# Designing a minibinder for a C2 domain-containing protein from Musaceae

Target, a C2 domain-containing protein from Musaceae (possibly one domain of it): MSKGELEVLLVDAKGLAGADVIGKIDPYVVIQYRDQERKSRIARNQGRNPIWNQTLKFPVYSSAINNPIQHKLTLRIMDYDTVTADDFIGHATIHVGEVIASGMEKGIAELPPTKYRVVLEDKRYHGAIRVGVTFRTMVEED

Starting binder: MSEEKRRRIEFLERLDNIVFKLQLELDEAVDELARAEGSEEEFVEEYRIAEKIYRALQRMDNRVDERLEEVKAQ

In silico complex, binder last:
């Protein structure tokens, strides 16, 4: 019984922190919205400037609509490793409460692809990730 | 690189860091409010205000980044 859907367009990133040129990082993104989590494909061997051009979708339920604090996307950028544990590169946060509210009112709303800074574990920042967001309401049948 | 170009970059990087510090402060303030019992229903309007500030800070970050790119390309 979703009230609508967030469509998150994961475009690319530039200047990610990471190992270095010797073993190009294999970046992927874990996007969290409330209790939902989606993983992007792995931008294998693309290094610090990966391109995904991938849309990930999150249903939005009525229980969430009335809680503006719950309306953020947390993007965790990871370096995939086949041998050891994946490394955390950094994160970005996108606030989507207004795009959801506007879309509930108008049927659809969007945040155009925008560069969001990537925050490192030590609270510095390095690089940016480009993300677009669209919210569409569920169309009712009458 | 010219001295003027170097000074422009230094100033813009300082502005970028100021905007980042504001984003971090806002995150901490929102997180602190979010830990209060019943906060999500109690502070709806305050969270709406915070989100508008997040959006304003994002626009400022984008503007500084655009100017930095312009200067570095000169």
């Amino acid at each position: 019984m979703s009230k609508g859907e967030l469509e998150v367009l994961l475009v690319d990133a530039k200047g990610l922190a990471g190992a270095d040129v010797i073993g190009k990082i294999d970046p992927y993104v874990v996007i969290q919205y409330r209790d939902q989590e989606r993983k992007s494909r792995i931008a294998r061997n693309q290094g610090r400037n990966p391109i995904w051009n991938q849309t990930l979708k999150f249903p939005v339920y009525s229980s969430a609509i009335n809680n503006p604090i719950q309306h953020k996307l947390t993007l965790r950028i990871m370096d995939y490793d086949t041998v050891t544990a994946d490394d955390f590169i950094g994160h970005a946060t996108i606030h989507v409460g207004e795009v959801i509210a506007s879309g509930m009112e108008k049927g659809i709303a969007e945040l155009p692809p925008t560069k969001y800074r990537v925050v490192l574990e030590d609270k510095r920042y390095h690089g940016a990730i480009r993300v677009g967001v669209t919210f569409r309401t569920m169309v009712e049948e009458d | 690189m010219s001295e003027e170009k170097r000074r422009r970059i230094e100033f813009l990087e300082r502005l970028d860091n100021i905007v980042f510090k504001l984003q971090l402060e806002l995150d901490e303030a929102v997180d602190e409010l979010a830990r209060a019992e019943g906060s999500e229903e109690e502070f709806v309007e305050e969270y709406r205000i915070a989100e508008k500030i997040y959006r304003a800070l994002q626009r400022m970050d984008n503007r500084v980044d655009e100017r930095l790119e312009e200067v570095k390309a000169q």

All the structures here, and every gain, loss or tie, are computed estimates rather than measurements.

## Design 1: R55E

In the starting binder, our first parent, R55 on helix 2 forms a salt bridge with the target's E98. What happens if its charge is reversed?

Prediction: The design underperforms in silico. E55 still lies against E98, so repulsion probably replaces attraction. The binder's E51 and Q58 also lose hydrogen bonds to the target's backbone.

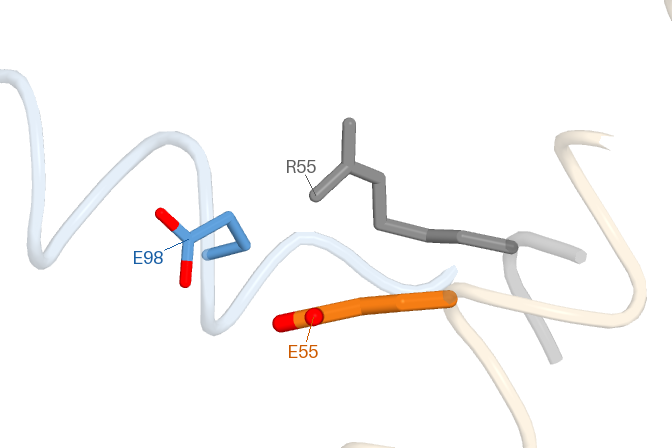
Close-up of R55E and the target's E98, with the old side chain gray, the new one orange and target residues blue. Each close-up shows one of several predicted models, with close polar atoms joined by dashes; a bond that most other predictions lack is treated as absent in the text.

## Design 2: E40I, V44Y, Y54F

The binder's loop residue E40 rests against the target's I69, while on helix 2, V44 meets the target's P68 and Y54 its H95. How does a more hydrophobic, aromatic set fare?

Prediction: The effect is strongly negative, and the binder cannot be placed reliably on the target. Tyrosine may be too bulky beside P68, but any of the changes could be responsible.

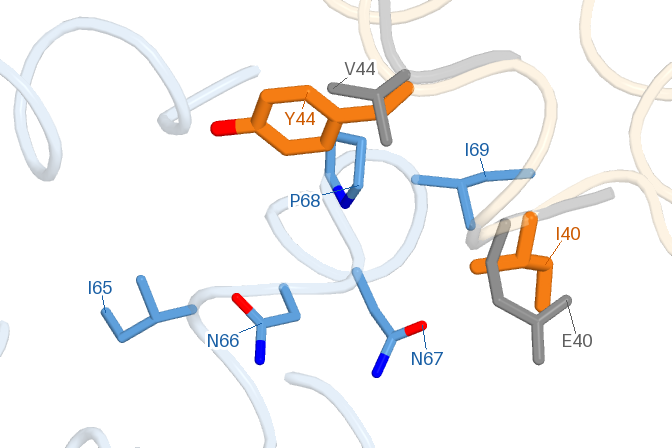
Close-up of E40I and V44Y with the target's I65, N66, N67, P68 and I69.

## Design 3: V19M, L24M, E40A

On helix 1, V19 grazes the target's R117 and L24 its K123, while E40 leans on its I69. What do two methionines and an alanine do here?

Prediction: This design underperforms the parent. M19 remains marginal, M24 has no lasting partner, and A40 only brushes the target's N67 and I69. The combination seems to give up packing without adding any.

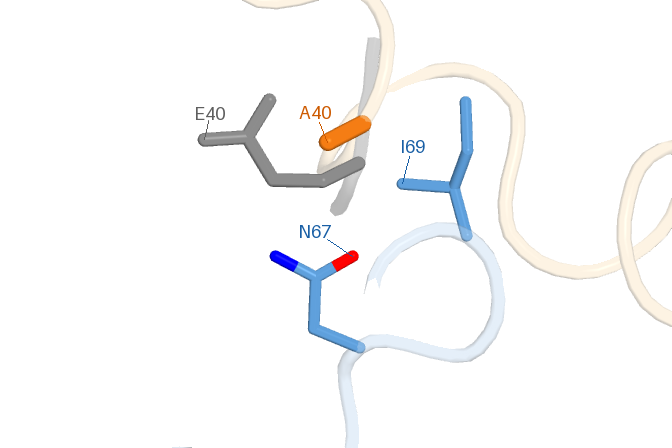
Close-up of E40A with the target's N67 and I69.

## Design 4: F20L

F20, on helix 1, nestles among the target's R117, V119, K123, R124 and Y125. Can leucine, also hydrophobic, do the same job?

Prediction: The design underperforms by a wide margin, with no trustworthy bound arrangement. Hydrophobicity alone appears insufficient, and the flat ring may fit this patch in a way that a branched chain cannot.

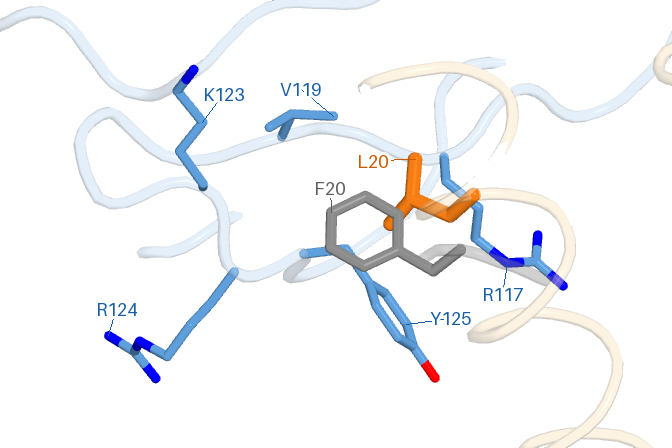
Close-up of F20L with the target's R117, V119, K123, R124 and Y125.

## Design 5: D61A, E66D

On helix 2, D61 forms a salt bridge with the target's R117, and E66 makes no consistent contact. What follows from removing one acid and shortening the other?

Prediction: The design outperforms in silico and becomes the parent. A61 only skims R117, but D66 gains a salt bridge with the target's K115. The new pair may outweigh the lost one, though the changes are not tested separately.

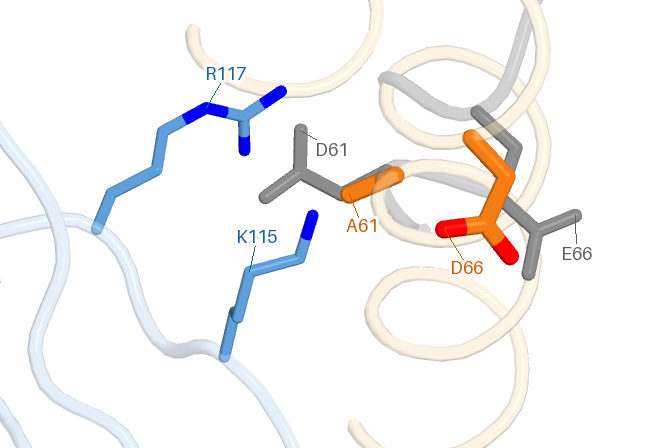
Close-up of D61A and E66D with the target's K115 and R117.

## Design 6: E51N, Q58F, N62Q

The binder's E51 lies against the target's H95, G97 and E98, hydrogen bonding to the backbone of the last two despite E98's like charge. Q58 meets the target's T114 and Y116 and bonds to its K115 backbone, while N62 brushes T114 and K115. How does helix 2 respond to changing all three?

Prediction: The effect is large and negative, leaving the binder's position uncertain. Disturbed backbone hydrogen bonds are a plausible cause, since F58 cannot make one with its side chain and N51 has a shorter reach.

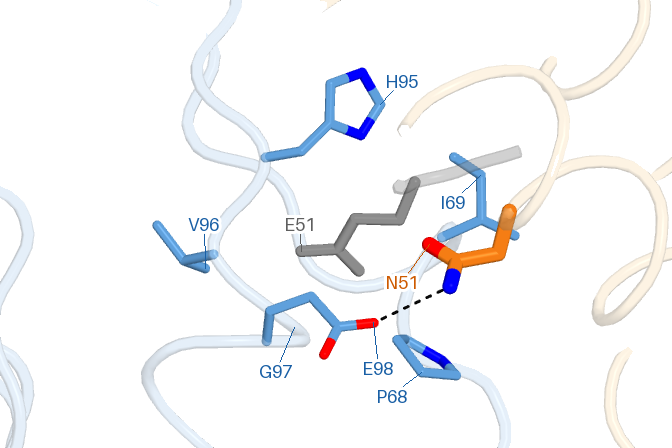
Close-up of E51N with the target's P68, I69, H95, V96, G97 and E98.

## Design 7: N62A

The binder's N62 has only glancing contact with the target's T114 and K115. Does trimming it to alanine matter?

Prediction: The design underperforms in silico. A62 loses touch with the target, and the binder's D16 no longer rests on the target's Y125. Contacts appear elsewhere, including binder A34 with target I69, so the contacts do not clearly explain the result.

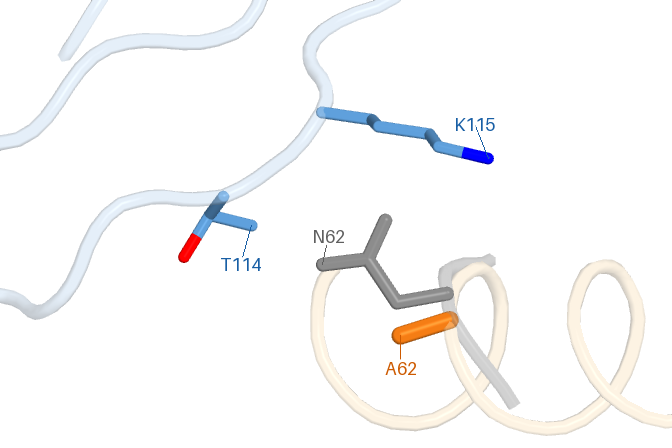
Close-up of N62A with the target's T114 and K115.

## Design 8: V30S, Q58R

V30, on helix 1, just reaches the target's I69. Q58 sits against the target's T114 and Y116 and bonds to its K115 backbone. What do serine and arginine bring?

Prediction: The design falls far below the parent, and no dependable complex emerges. A long, positive side chain may be poorly suited beside K115, although V30S could also contribute.

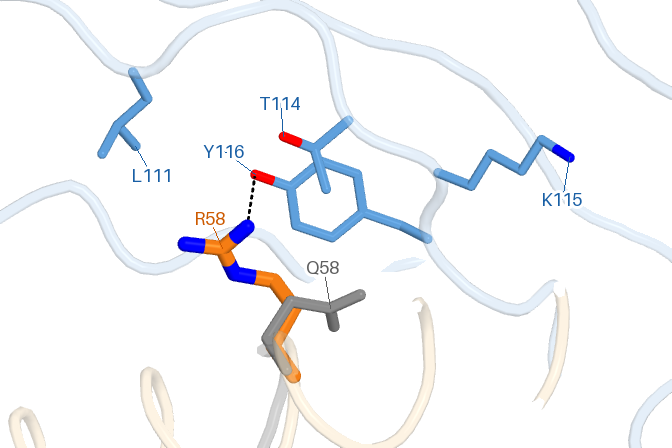
Close-up of Q58R with the target's L111, T114, K115 and Y116.

## Design 9: L24F, Y47R, K52R

The binder's L24 grazes the target's K123, Y47 covers its I69, and K52 forms a salt bridge with its E98. What if a ring and two arginines take their places?

Prediction: The effect is sharply negative, with the docking unresolved. K52R keeps its charge, whereas Y47R puts a charge against a hydrophobic residue. That makes Y47R a reasonable suspect, but an unproven one.

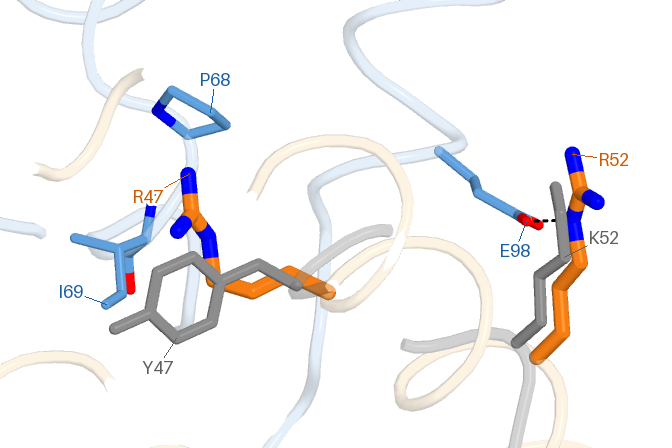
Close-up of Y47R and K52R with the target's P68, I69 and E98.

## Design 10: E51T

The binder's E51 touches the target's H95 and bonds to the backbone of G97 and E98, close to E98's own negative charge. How does a small, neutral threonine compare?

Prediction: It underperforms in silico. T51 contacts the target's P68 instead, while binder E40 and V44 lose their packing with target I69 and P68. Glutamate's backbone hydrogen bonds seem worth more than any relief from repulsion.

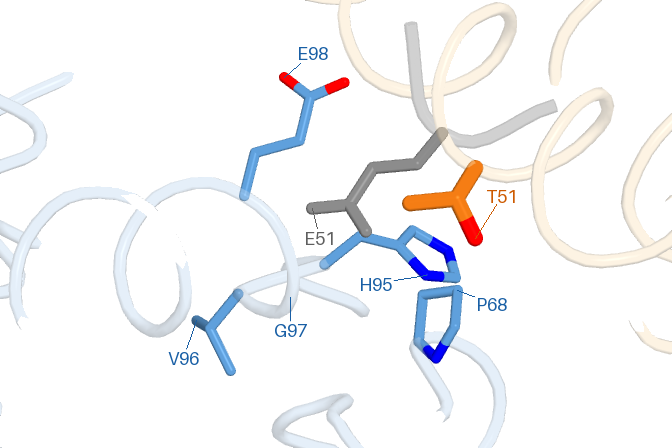
Close-up of E51T with the target's P68, H95, V96, G97 and E98.

## Design 11: F20Y, Q58W

The binder's F20 fills the patch around the target's R117, V119 and Y125, and Q58 bonds to its K115 backbone beside T114 and Y116. What is the effect of enlarging both?

Prediction: It is strongly negative. Y20 keeps R117 and Y125 and bonds to the target's K123 backbone, but loses packing with V119, K123 and R124. W58 keeps its neighbors but loses the hydrogen bond, although binder N62 gains one to K115. Either larger side chain may fit poorly.

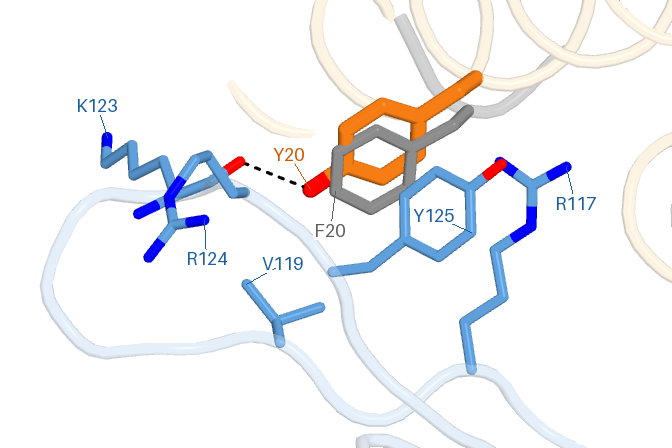
Close-up of F20Y with the target's R117, V119, K123, R124 and Y125.

## Design 12: Y54L

The binder's Y54 lies against the target's H95. What happens when leucine replaces the ring?

Prediction: The design outperforms the parent and takes its place. L54 keeps the H95 contact, and on helix 1, D27 gains a hydrogen bond to H95 while E28 and D31 form salt bridges with the target's K123 and K72. Some contacts go, including the bridge from binder E69 to target K115. The smaller side chain may let helix 1 settle closer.

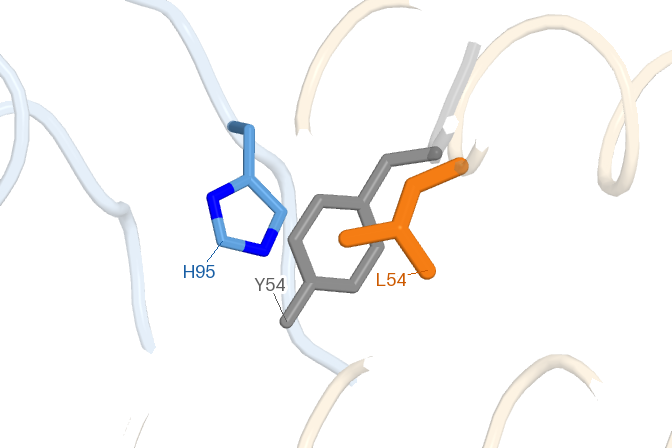
Close-up of Y54L with the target's H95.

## Design 13: Y47F, A61L

The binder's Y47 rests on the target's P68 and I69, and A61 skims its R117. How do two more hydrophobic side chains fare?

Prediction: The effect is negative. F47 keeps I69 but loses P68. L61 now presses against R117 and binder D65 forms a salt bridge with it, but binder D16 and Q23 lose hydrogen bonds to that arginine. Leucine may disturb the R117 network, though the missing hydroxyl at position 47 could also matter.

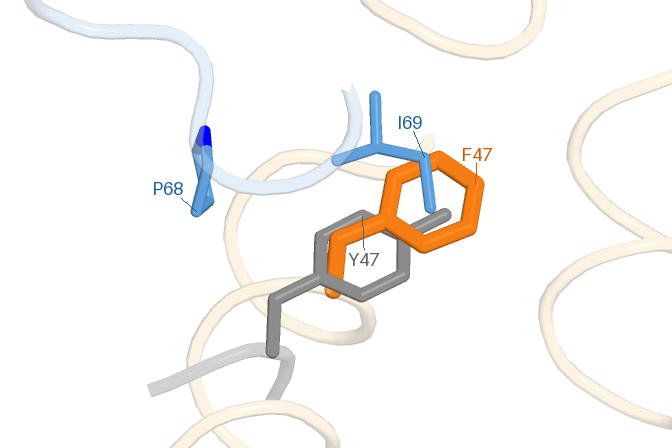
Close-up of Y47F with the target's P68 and I69.

## Design 14: Q58N

The binder's Q58 bonds to the target's K115 backbone and touches its Y116. What does the same amide do on a shorter side chain?

Prediction: This design outperforms in silico and is the new parent. N58 keeps both interactions, and binder A61 now sits against the target's R117, although binder D16 loses a backbone hydrogen bond there. A compact amide may allow a closer fit, consistent with the poor showing of designs carrying larger residues at 58.

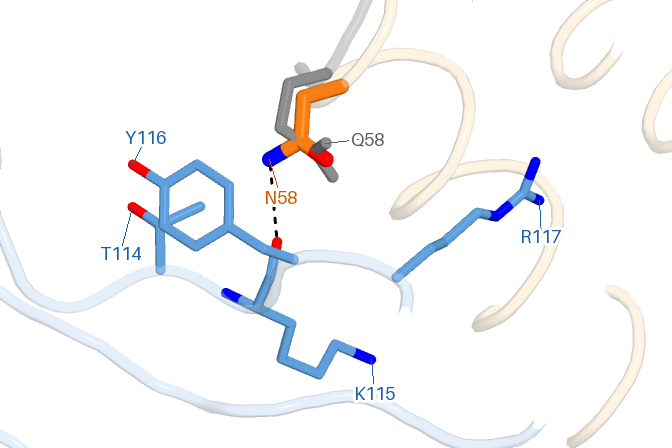
Close-up of Q58N with the target's T114, K115, Y116 and R117.

## Design 15: F20S

The binder's F20 still contacts the target's R117, V119, K123, R124 and Y125. What if a small, polar serine stands in?

Prediction: The design underperforms. S20 hydrogen bonds to R117 and, through its backbone, to Y125, but leaves V119, K123 and R124 behind. These bonds apparently replace the ring's packing only in part. They may explain why the drop is smaller than with leucine, though the parents differ.

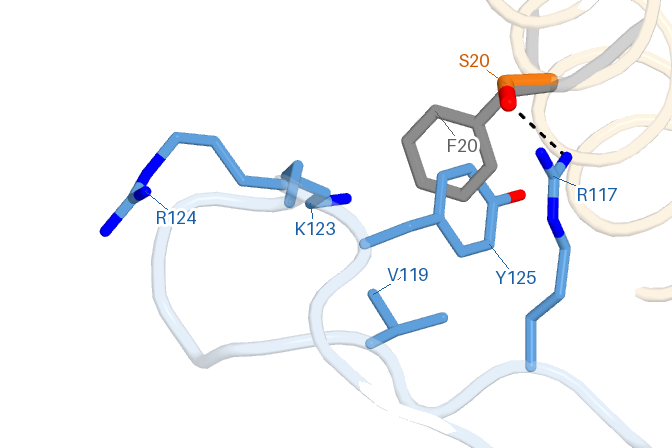
Close-up of F20S with the target's R117, V119, K123, R124 and Y125.

## Design 16: D16S, N17K, D27E

On helix 1, D16 forms a salt bridge with the target's R117 and a hydrogen bond with its Y125. N17 has no regular partner, and D27 bonds to the target's H95. How do these three changes add up?

Prediction: The effect is positive, and the changes are kept. S16 hydrogen bonds to both R117 and Y125, and K17 stays out of contact. E27 keeps the H95 bond and adds packing with H95 and the target's T93. Binder D65 switches its salt bridge from K115 to R117, perhaps making up for the lost acid. No one change can be credited.

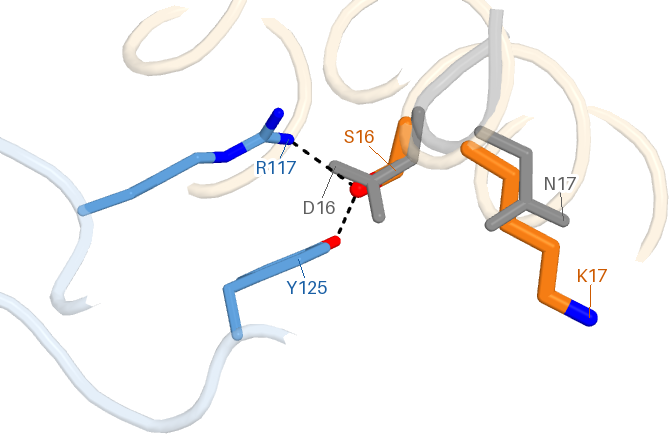
Close-up of D16S and N17K with the target's R117 and Y125.

## The final design

Design 16 is the best overall, carrying D16S, N17K, D27E, Y54L, Q58N, D61A and E66D. It far outperforms the starting binder in silico, and its interface is predicted with confidence.

Final binder: MSEEKRRRIEFLERLSKIVFKLQLELEEAVDELARAEGSEEEFVEEYRIAEKILRALNRMANRVDDRLEEVKAQ

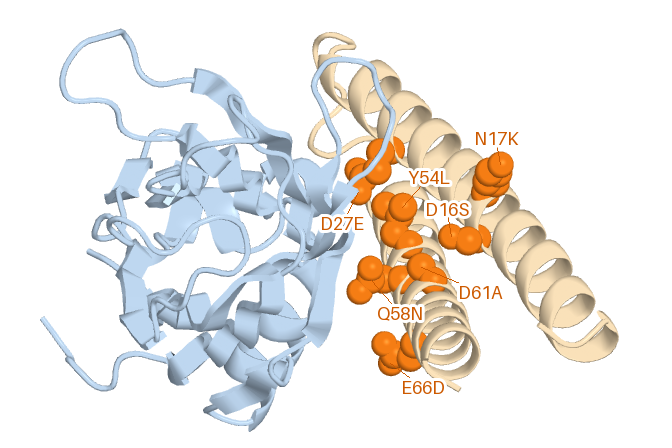
The whole final complex, with the target pale blue, the binder pale orange and side chains that differ from the start as orange spheres.

## What this target wants from a binder

Around the target's R117, V119 and Y125, the predictions favor phenylalanine at binder position 20, flanked by hydrogen bonding residues such as S16 and Q23. Near the target's K115 and Y116, they favor compact amides at 58 and 62. The best design also has alanine at 61, with the acids D65 and D66 facing the target's R117 and K115.

Around the target's H95 and E98, the predictions favor leucine at binder position 54, glutamate at 51 to reach the backbone, and a positive charge at 55. Binder E27 and K52 add contacts here, while D31 pairs with the target's K72. The target's P68 and I69 are covered by binder E40, V44 and Y47, and every design that changes these underperforms, though always with other changes present.

The predictions argue against an acid at binder position 55, leucine or serine at 20, threonine at 51 and alanine at 62. Less certainly, since they appear only in combinations, they also disfavor tyrosine at 20 and bulky side chains at 58.